The starting design was a 125-residue nanobody modelled against a DUF1971 domain-containing protein from Alphaproteobacteria, which it engaged through all three complementarity-determining regions (CDRs) and part of its framework. All structures described here were computed, and the effects on binding are estimates that have not been tested by experiment. Residues are numbered sequentially along each chain, without an antibody numbering scheme.

Target sequence: MSDPDIQVSRAQPYRSTPIFDENSLPVALRERHDTKPGVWGLIRVLEGRLKLTILDPLYEAILEPDRPGVVIPQQPHFVTPIGAMKMQVDFYKEPPSTEP

Starting nanobody sequence: QVQLVESGGGVVQPGRSLRLSCAASGSISGIYIMGWYRQAPGKQRELVASIYVDGDSTNYADSVKGRFTISRDNSKNTMYLQMNSLKPEDTAVYYCYALQFSGSDYSYGRARTYWGQGTQVTVSS

Folding the sequences together gives this model.
């Protein structure tokens, strides 16, 4: 149980949203919005399915527990629940790297 | 593993153009986003432009909108940055990056980012 210096970690998010479900997901996230300059969003689906809509130009992806979404800084977008689901957004100041 | 090799940097006068290239090779399946960061001396790295691989959705920093254009040639796994109307404040090392979801078609569970070694762009009279 000694030296953890040998284990190198990937970048960590500097902030995360609460876990939302299809009832608690704020209206602001269901409408056109973007992130601050330099801030990447990693959208993780914990249960169910969530549609990610990227704007300018339009691009849609269905997100699932094994298929997260990524929002480029300042990219207009919104999300739409597809039935019951749970999700969370992690924010990074660099492109996300979640694997060890 | 993904290797990214940038080219096209150089020294140019203000108002001129340069075109950067980024060739991706290796295990490139699952690359989701490609783009460019730049870092000027004494400054933090900043995002310049990005493109979603499966679409033609692009994004630009405000400081380069209307002057820079990002594009891809899928047949050559190469991304380009056309830089027009260059200004001294565009002077920086430009780094290509690629974000890849690891795993097969049905198991995108983790993201990994790869970086090129950078190419210098100097805009000076």
């Amino acid at each position: 149980m000694s030296d953890p210096d040998i284990q190198v970690s990937r970048a960590q998010p500097y902030r995360s949203t609460p876990i939302f479900d299809e009832n608690s997901l704020p209206v602001a996230l269901r409408e056109r919005h973007d992130t601050k300059p330099g801030v990447w969003g990693l959208i993780r689906v914990l249960e169910g399915r969530l549609k990610l809509t990227i704007l300018d130009p339009l691009y849609e992806a269905i997100l699932e527990p094994d298929r997260p979404g990524v929002v480029i800084p300042q990219q207009p977008h919104f999300v739409t629940p597809i039935g019951a689901m749970k999700m969370q957004v992690d924010f990074y100041k660099e492109p996300p790297s979640t694997e060890p | 593993q993904v290797q990214l090799v940038e080219s096209g940097g150089g020294v140019v006068q203000p108002g001129r153009s340069l075109r950067l290239s980024c060739a991706a090779s290796g295990s490139i399946s699952g690359i989701y986003i490609m783009g460019w960061y730049r870092q000027a001396p004494g400054k933090q790295r900043e995002l310049v432009a990005s493109i979603y691989v499966d679409g033609d959705s692009t994004n630009y920093a405000d400081s380069v909108k209307g002057r820079f254009t990002i594009s891809r040639d899928n047949s050559k796994n190469t991304m380009y940055l056309q830089m027009n109307s260059l200004k001294p404040e565009d002077t920086a090392v430009y780094y290509c990056y690629a974000l890849q979801f690891s795993g097969s078609d049905y198991s995108y569970g983790r993201a990994r980012t790869y970086w090129g070694q950078g190419t210098q762009v100097t805009v000076s009279s």

The nanobody covered a hydrophobic patch formed by the target's strand residues Trp40 and Val70 and the adjoining loop residue Ile72. Binder Ile33 in CDR1 lay against this patch, while Tyr52 in CDR2 reached the backbone at its edge. Framework residue Tyr37 hydrogen-bonded to target Trp40 and, with binder Tyr97 and Trp115, packed around target Pro95. The end of CDR3 ran alongside the target's proline-rich C-terminal tail. Each mutant was built on the best design available at the time, termed the template, and was compared with it.

The first mutant, Ile33→Leu/Ser57→Glu/Leu99→Phe/Tyr108→Phe, was predicted to be severely damaging. In the template, Ile33 rested on target Trp40, Val70 and Ile72, Ser57 on Pro57, and Leu99 on Val70 and Pro96, whereas Tyr108 only grazed Asp66. The mutant could not be placed reliably on the target. Reshaping two side chains over the hydrophobic patch may have spoiled the fit, as might a new negative charge near target Asp56, but the causes could not be separated.

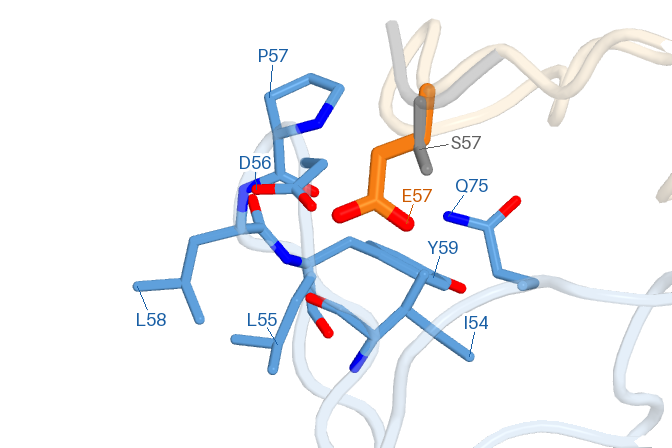
Ser57→Glu near target Asp56, Pro57 and Tyr59, with the mutant laid onto the template's pose and the old side chain in gray, the new one in orange and target residues in blue. The close-ups each come from a single predicted structure, whose polar contacts are dashed; some don't hold up in repeat predictions, and the text doesn't count them.

For Phe101→His, in CDR3, the predicted effect was negative. The phenylalanine had lain against target Pro68 and Val70, and the histidine kept no persistent contact. A smaller, more polar ring was probably a poorer cover for this nonpolar surface, at least with the rest of the starting loop unchanged.

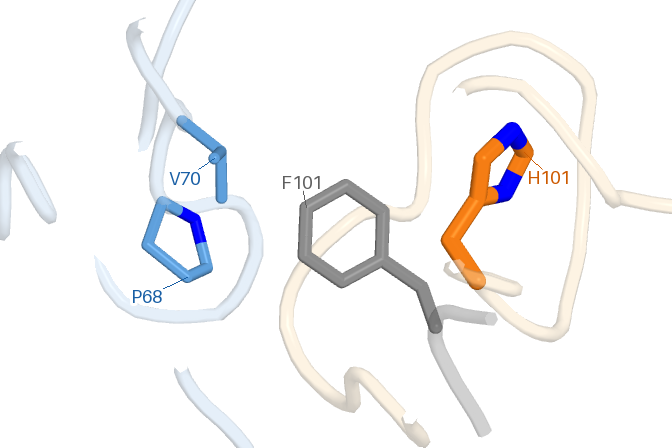
Phe101→His beside target Pro68 and Val70.

Arg112→Gly was predicted to diminish binding. This CDR3 arginine had formed a salt bridge with Glu99 in the target's tail, and glycine offered no lasting contact in its place. Removing the side chain may also have loosened the loop, since glycine permits many more backbone conformations.

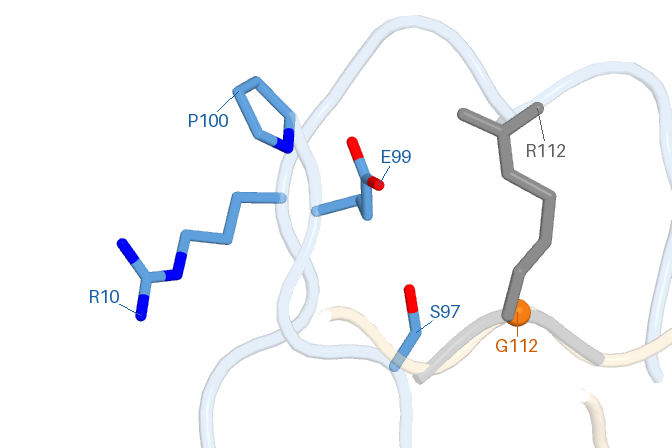
Arg112→Gly with target Arg10, Ser97, Glu99 and Pro100.

Ser57→Gly/Asn59→Thr/Tyr97→Val/Phe101→Pro produced a large predicted loss, and no dependable binding pose emerged. Ser57 had touched target Pro57, and Asn59 had packed on Ile72 while hydrogen-bonding to the backbone of Pro73. In CDR3, Tyr97 had spanned target Trp40 and Pro95, and Phe101 had covered Pro68 and Val70. Every replacement shortened a contacting side chain and two removed aromatic rings, so a cumulative loss of packing was a plausible explanation.

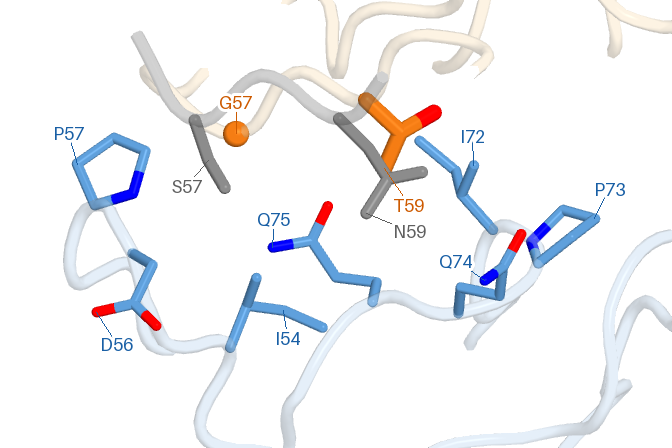
Asn59→Thr and Ser57→Gly near target Pro57, Ile72, Pro73 and Gln75.

Arg112→Phe was predicted to be tolerated, with essentially no net change, and the starting design remained the template. The salt bridge to target Glu99 disappeared, as did the packing of binder Arg110 on that residue, but the new ring found Val8 near the target's N-terminus. Taken with the glycine mutant, this suggested that position 112 benefited from a substantial side chain, which did not have to be charged.

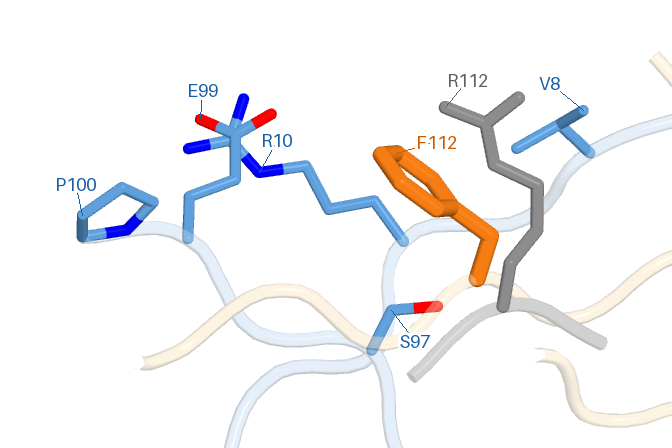
Arg112→Phe with target Val8, Arg10, Ser97 and Glu99.

The single replacement Thr113→Tyr was predicted to diminish binding sharply. The threonine had fitted closely against the target's tail, packing on Pro95, hydrogen-bonding to the backbone of Pro96 and using its own backbone to bond with Ser97. With tyrosine, the complex no longer adopted a well-defined arrangement. The bulky ring probably lacked room, and its distant hydroxyl could hardly substitute for one held close to the main chain.

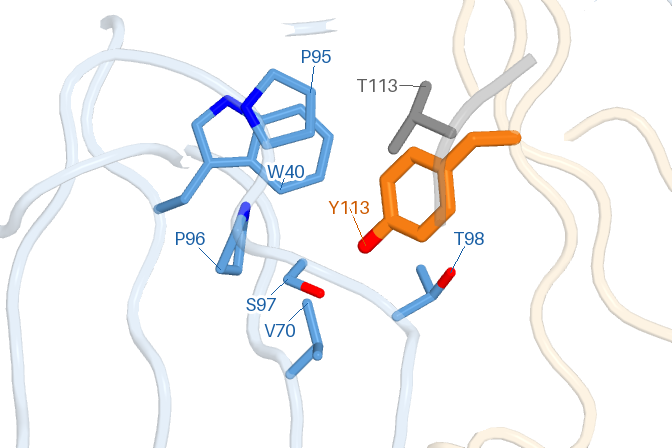
Thr113→Tyr beside target Trp40, Pro95, Pro96 and Ser97.

The predicted effect of Tyr32→Ala/Tyr52→Met/Gly109→Pro/Arg112→Pro was strongly negative, and the mutant's position on the target was uncertain. The replacements removed the Tyr32 ring from target Val70, the Tyr52 hydrogen bonds to the backbone of Val70 and Ile72, and the Arg112 salt bridge. Gly109 had also made a main-chain hydrogen bond with target Asp66. Proline restricts the backbone and has no amide hydrogen to donate, so the two prolines may have distorted CDR3, although no replacement could be blamed individually.

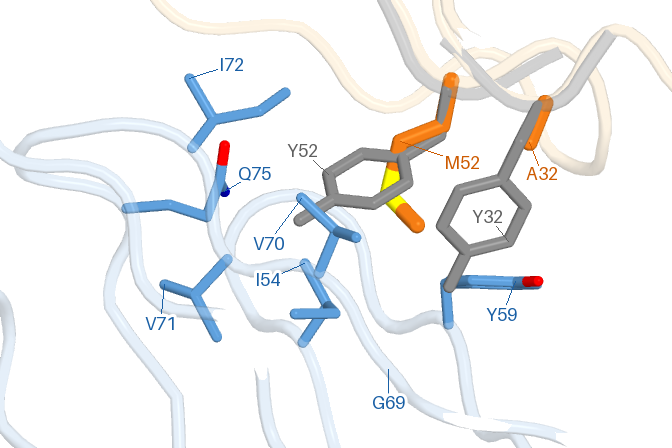
Tyr52→Met and Tyr32→Ala near target Ile54, Val70 and Ile72, with the mutant superimposed on the template's pose.

With Tyr52→Arg/Ser57→Gly/Tyr108→Trp/Ala111→Lys, the predicted loss was again large, and no trustworthy pose was obtained. Tyr52 had packed among target Ile54, Ile72 and Gln75, a largely nonpolar site that seemed ill suited to arginine. Ala111 had bonded to target Thr98 through its backbone, and a long lysine might have disturbed that pairing. The changes at Ser57, beside target Pro57, and at Tyr108, which scarcely reached Asp66, may also have contributed.

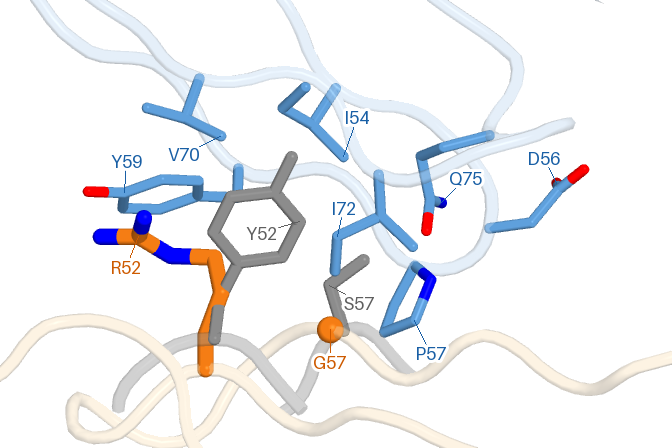
Tyr52→Arg and Ser57→Gly near target Ile54, Pro57, Ile72 and Gln75, with the mutant overlaid on the template's pose.

Ser50→Ala/Phe101→His/Ala111→Val/Arg112→Tyr was predicted to be advantageous and became the new template. Ala50 in CDR2 preserved the packing on target Ile72 without a hydroxyl, and His101 lay against Pro68 but not Val70. Val111 kept the backbone hydrogen bonds to target Thr98 and added one to Ser97, while Tyr112 exchanged the salt bridge for packing on Val8 and Glu99. Elsewhere, binder Leu47 lost contact with target Trp40, and Asn59 lost its hydrogen bond to Pro73. Valine favors an extended backbone and may have steadied the pairing with the tail, but its contribution was not isolated. Since Phe101→His had been unfavorable alone, it was either outweighed here or better accommodated by the altered loop.

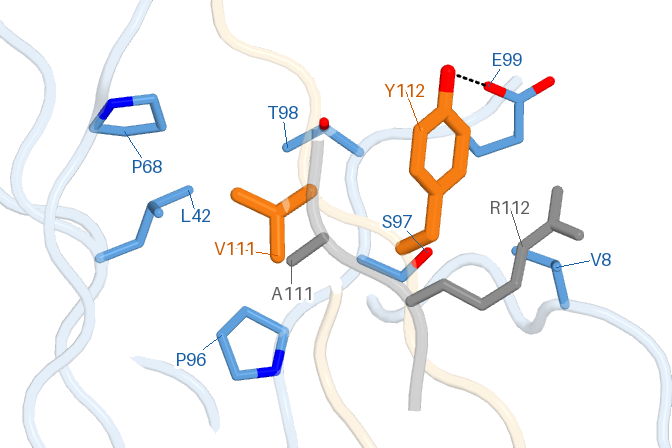
Ala111→Val and Arg112→Tyr with target Val8, Ser97, Thr98 and Glu99.

Ile51→Phe, in CDR2, yielded a predicted gain and was carried forward. Both the old and the new side chain merely brushed target Ile72, so direct contacts did not explain the result. Binder Asn59 recovered its hydrogen bond to the backbone of target Pro73, while framework Arg45 lost a salt bridge with Glu94. The larger residue may have acted indirectly by adjusting how CDR2 sat.

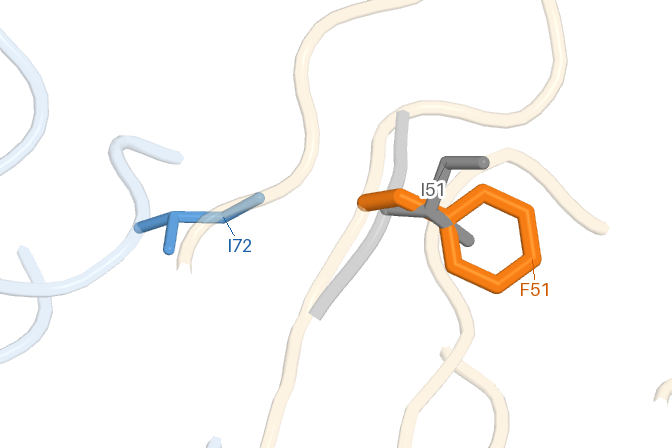
Ile51→Phe near target Ile72.

Gly55→Ser was predicted to be neutral and was not retained. The glycine had made no regular contact, and the serine only skimmed target Pro57, although binder Ala50 now also touched Trp40. This part of CDR2 appeared too peripheral for a small polar side chain to matter.

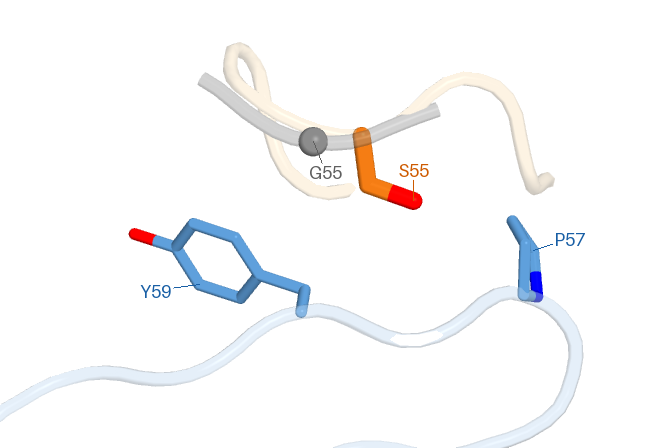
Gly55→Ser near target Pro57 and Tyr59.

Tyr32→Phe was predicted to boost binding, and this mutant took over as the template. The CDR1 ring packed on target Val70 both before and after the replacement, and binder Thr113 regained its backbone hydrogen bond to Ser97. The tyrosine hydroxyl had shown no hydrogen bond to the target, so a wholly nonpolar ring may simply have been the better neighbor for a valine.

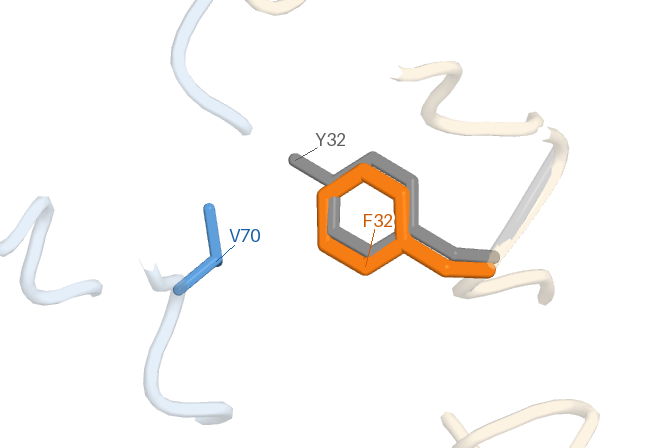
Tyr32→Phe beside target Val70.

Tyr112→Trp left predicted binding about the same, and the tyrosine was kept. In the current template it made only glancing contact with target Ser97 and Thr98, whereas tryptophan packed on Val8. Binder Val111 gained contact with target Pro68, Thr113 formed a main-chain hydrogen bond with Ser9, and Asn59 switched its hydrogen bond from Pro73 to Gln75. As with phenylalanine earlier, reaching the target's N-terminal segment brought no evident net advantage.

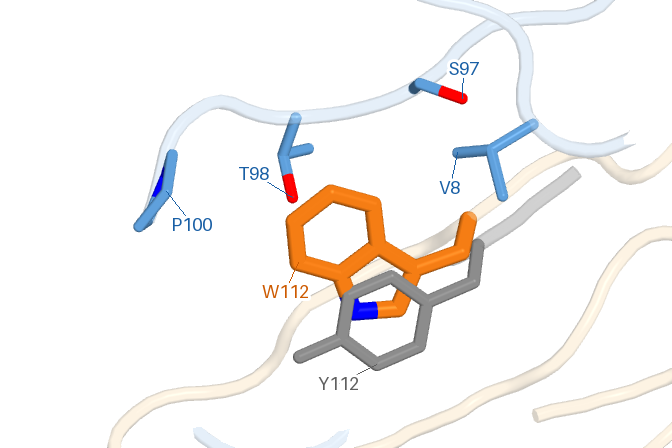
Tyr112→Trp with target Val8, Ser97, Thr98 and Pro100.

Arg110→Leu was predicted to be tolerated without improving on the template. The CDR3 arginine had packed on target Pro100, and leucine extended this contact to Thr98 and Glu99. The charge therefore seemed dispensable, and additional packing at the probably mobile end of the tail appeared to be worth little.

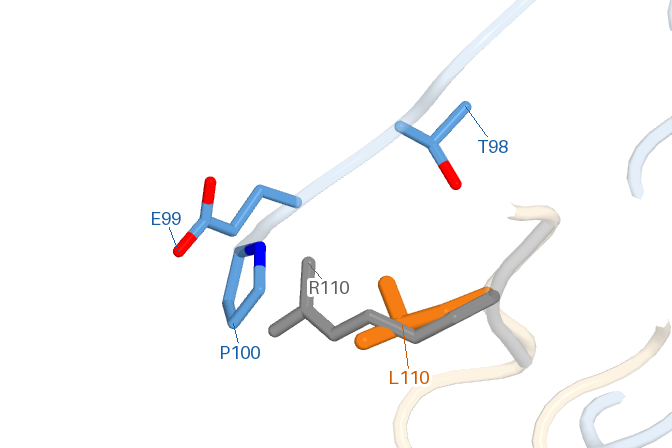
Arg110→Leu beside target Thr98, Glu99 and Pro100.

Tyr52→Phe was predicted to be damaging. The ring still packed on target Ile54, Tyr59 and Ile72, but the hydrogen bonds to the backbone of Val70 and Ile72 were lost, along with the contact with Gln75. In CDR3, His101 gained packing on target Pro68 and Val111 lost it on Val70. The contrast with position 32 was instructive: the same chemical change removed a hydroxyl that here had partners on the target, and probably left those backbone groups unsatisfied.

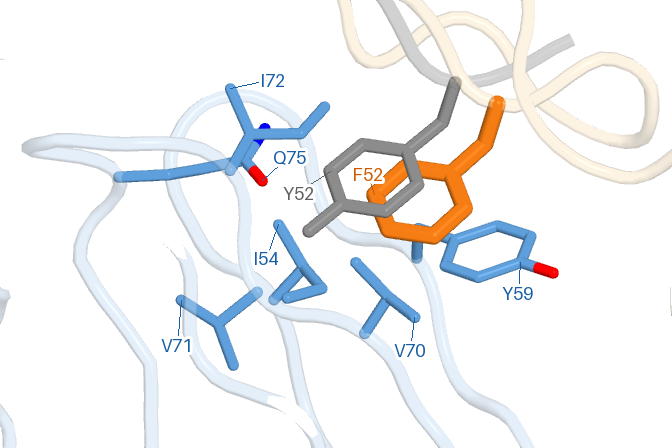
Tyr52→Phe among target Ile54, Tyr59, Val70, Ile72 and Gln75.

For Asn59→Leu, the predicted effect was negligible, and the template was unchanged. Leucine maintained the packing on target Ile72 and Gln75 but could not hydrogen-bond to the backbone of Pro73. Meanwhile, binder Thr113 packed on target Ser9 and bonded to its backbone, and Tyr114 reached Val8. The Asn59 hydrogen bond, which had come and gone across the mutants, thus seemed less important than those of Tyr52, although the new contacts may have offset its loss.

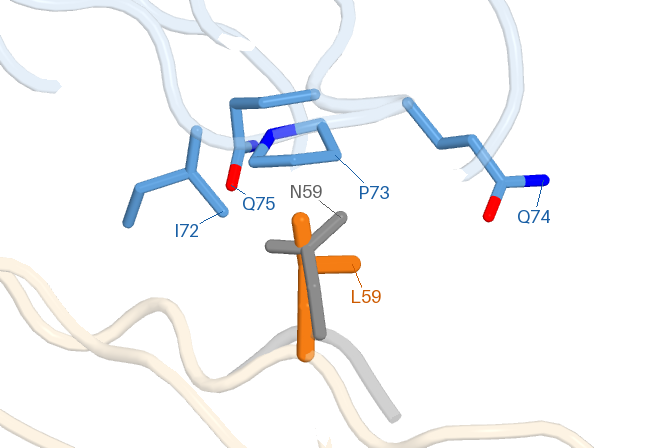
Asn59→Leu beside target Ile72, Pro73, Gln74 and Gln75.

The best design overall carried Tyr32→Phe/Ser50→Ala/Ile51→Phe/Phe101→His/Ala111→Val/Arg112→Tyr. Its interface was modelled with confidence, and its predicted gain over the starting design was large.

Final nanobody sequence: QVQLVESGGGVVQPGRSLRLSCAASGSISGIFIMGWYRQAPGKQRELVAAFYVDGDSTNYADSVKGRFTISRDNSKNTMYLQMNSLKPEDTAVYYCYALQHSGSDYSYGRVYTYWGQGTQVTVSS

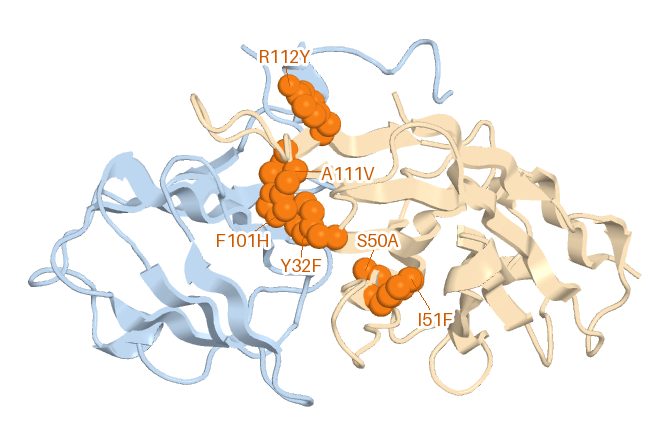
The whole final complex, with the target in pale blue, the nanobody in pale orange and the side chains that differ from the starting design as orange spheres.

Taken together, the predictions favored a binder that covered target Trp40, Val70, Ile72 and Pro95 with nonpolar and aromatic side chains while satisfying the nearby backbone. The clearest preferences on the nanobody were for tyrosine at 52, supplying both a ring and a hydroxyl, for a compact threonine at 113 against the tail, and for phenylalanine at 32 and, apparently indirectly, at 51. Binder Ile33, Tyr37, Tyr97, Leu99 and Trp115 packed at the center of the interface in both the starting and final designs, though none was varied alone. Ala50, His101 and Val111 were supported only as part of a combination, with the Val111 backbone pairing with target Thr98. Position 112 accepted arginine or an aromatic residue, and positions 55, 59 and 110 each allowed the one substitute tested singly. The predictions argued against glycine at 112, a bulky ring at 113, loss of the hydroxyl at 52, an unaccompanied histidine at 101, and combinations that removed or reshaped several central contacts at once.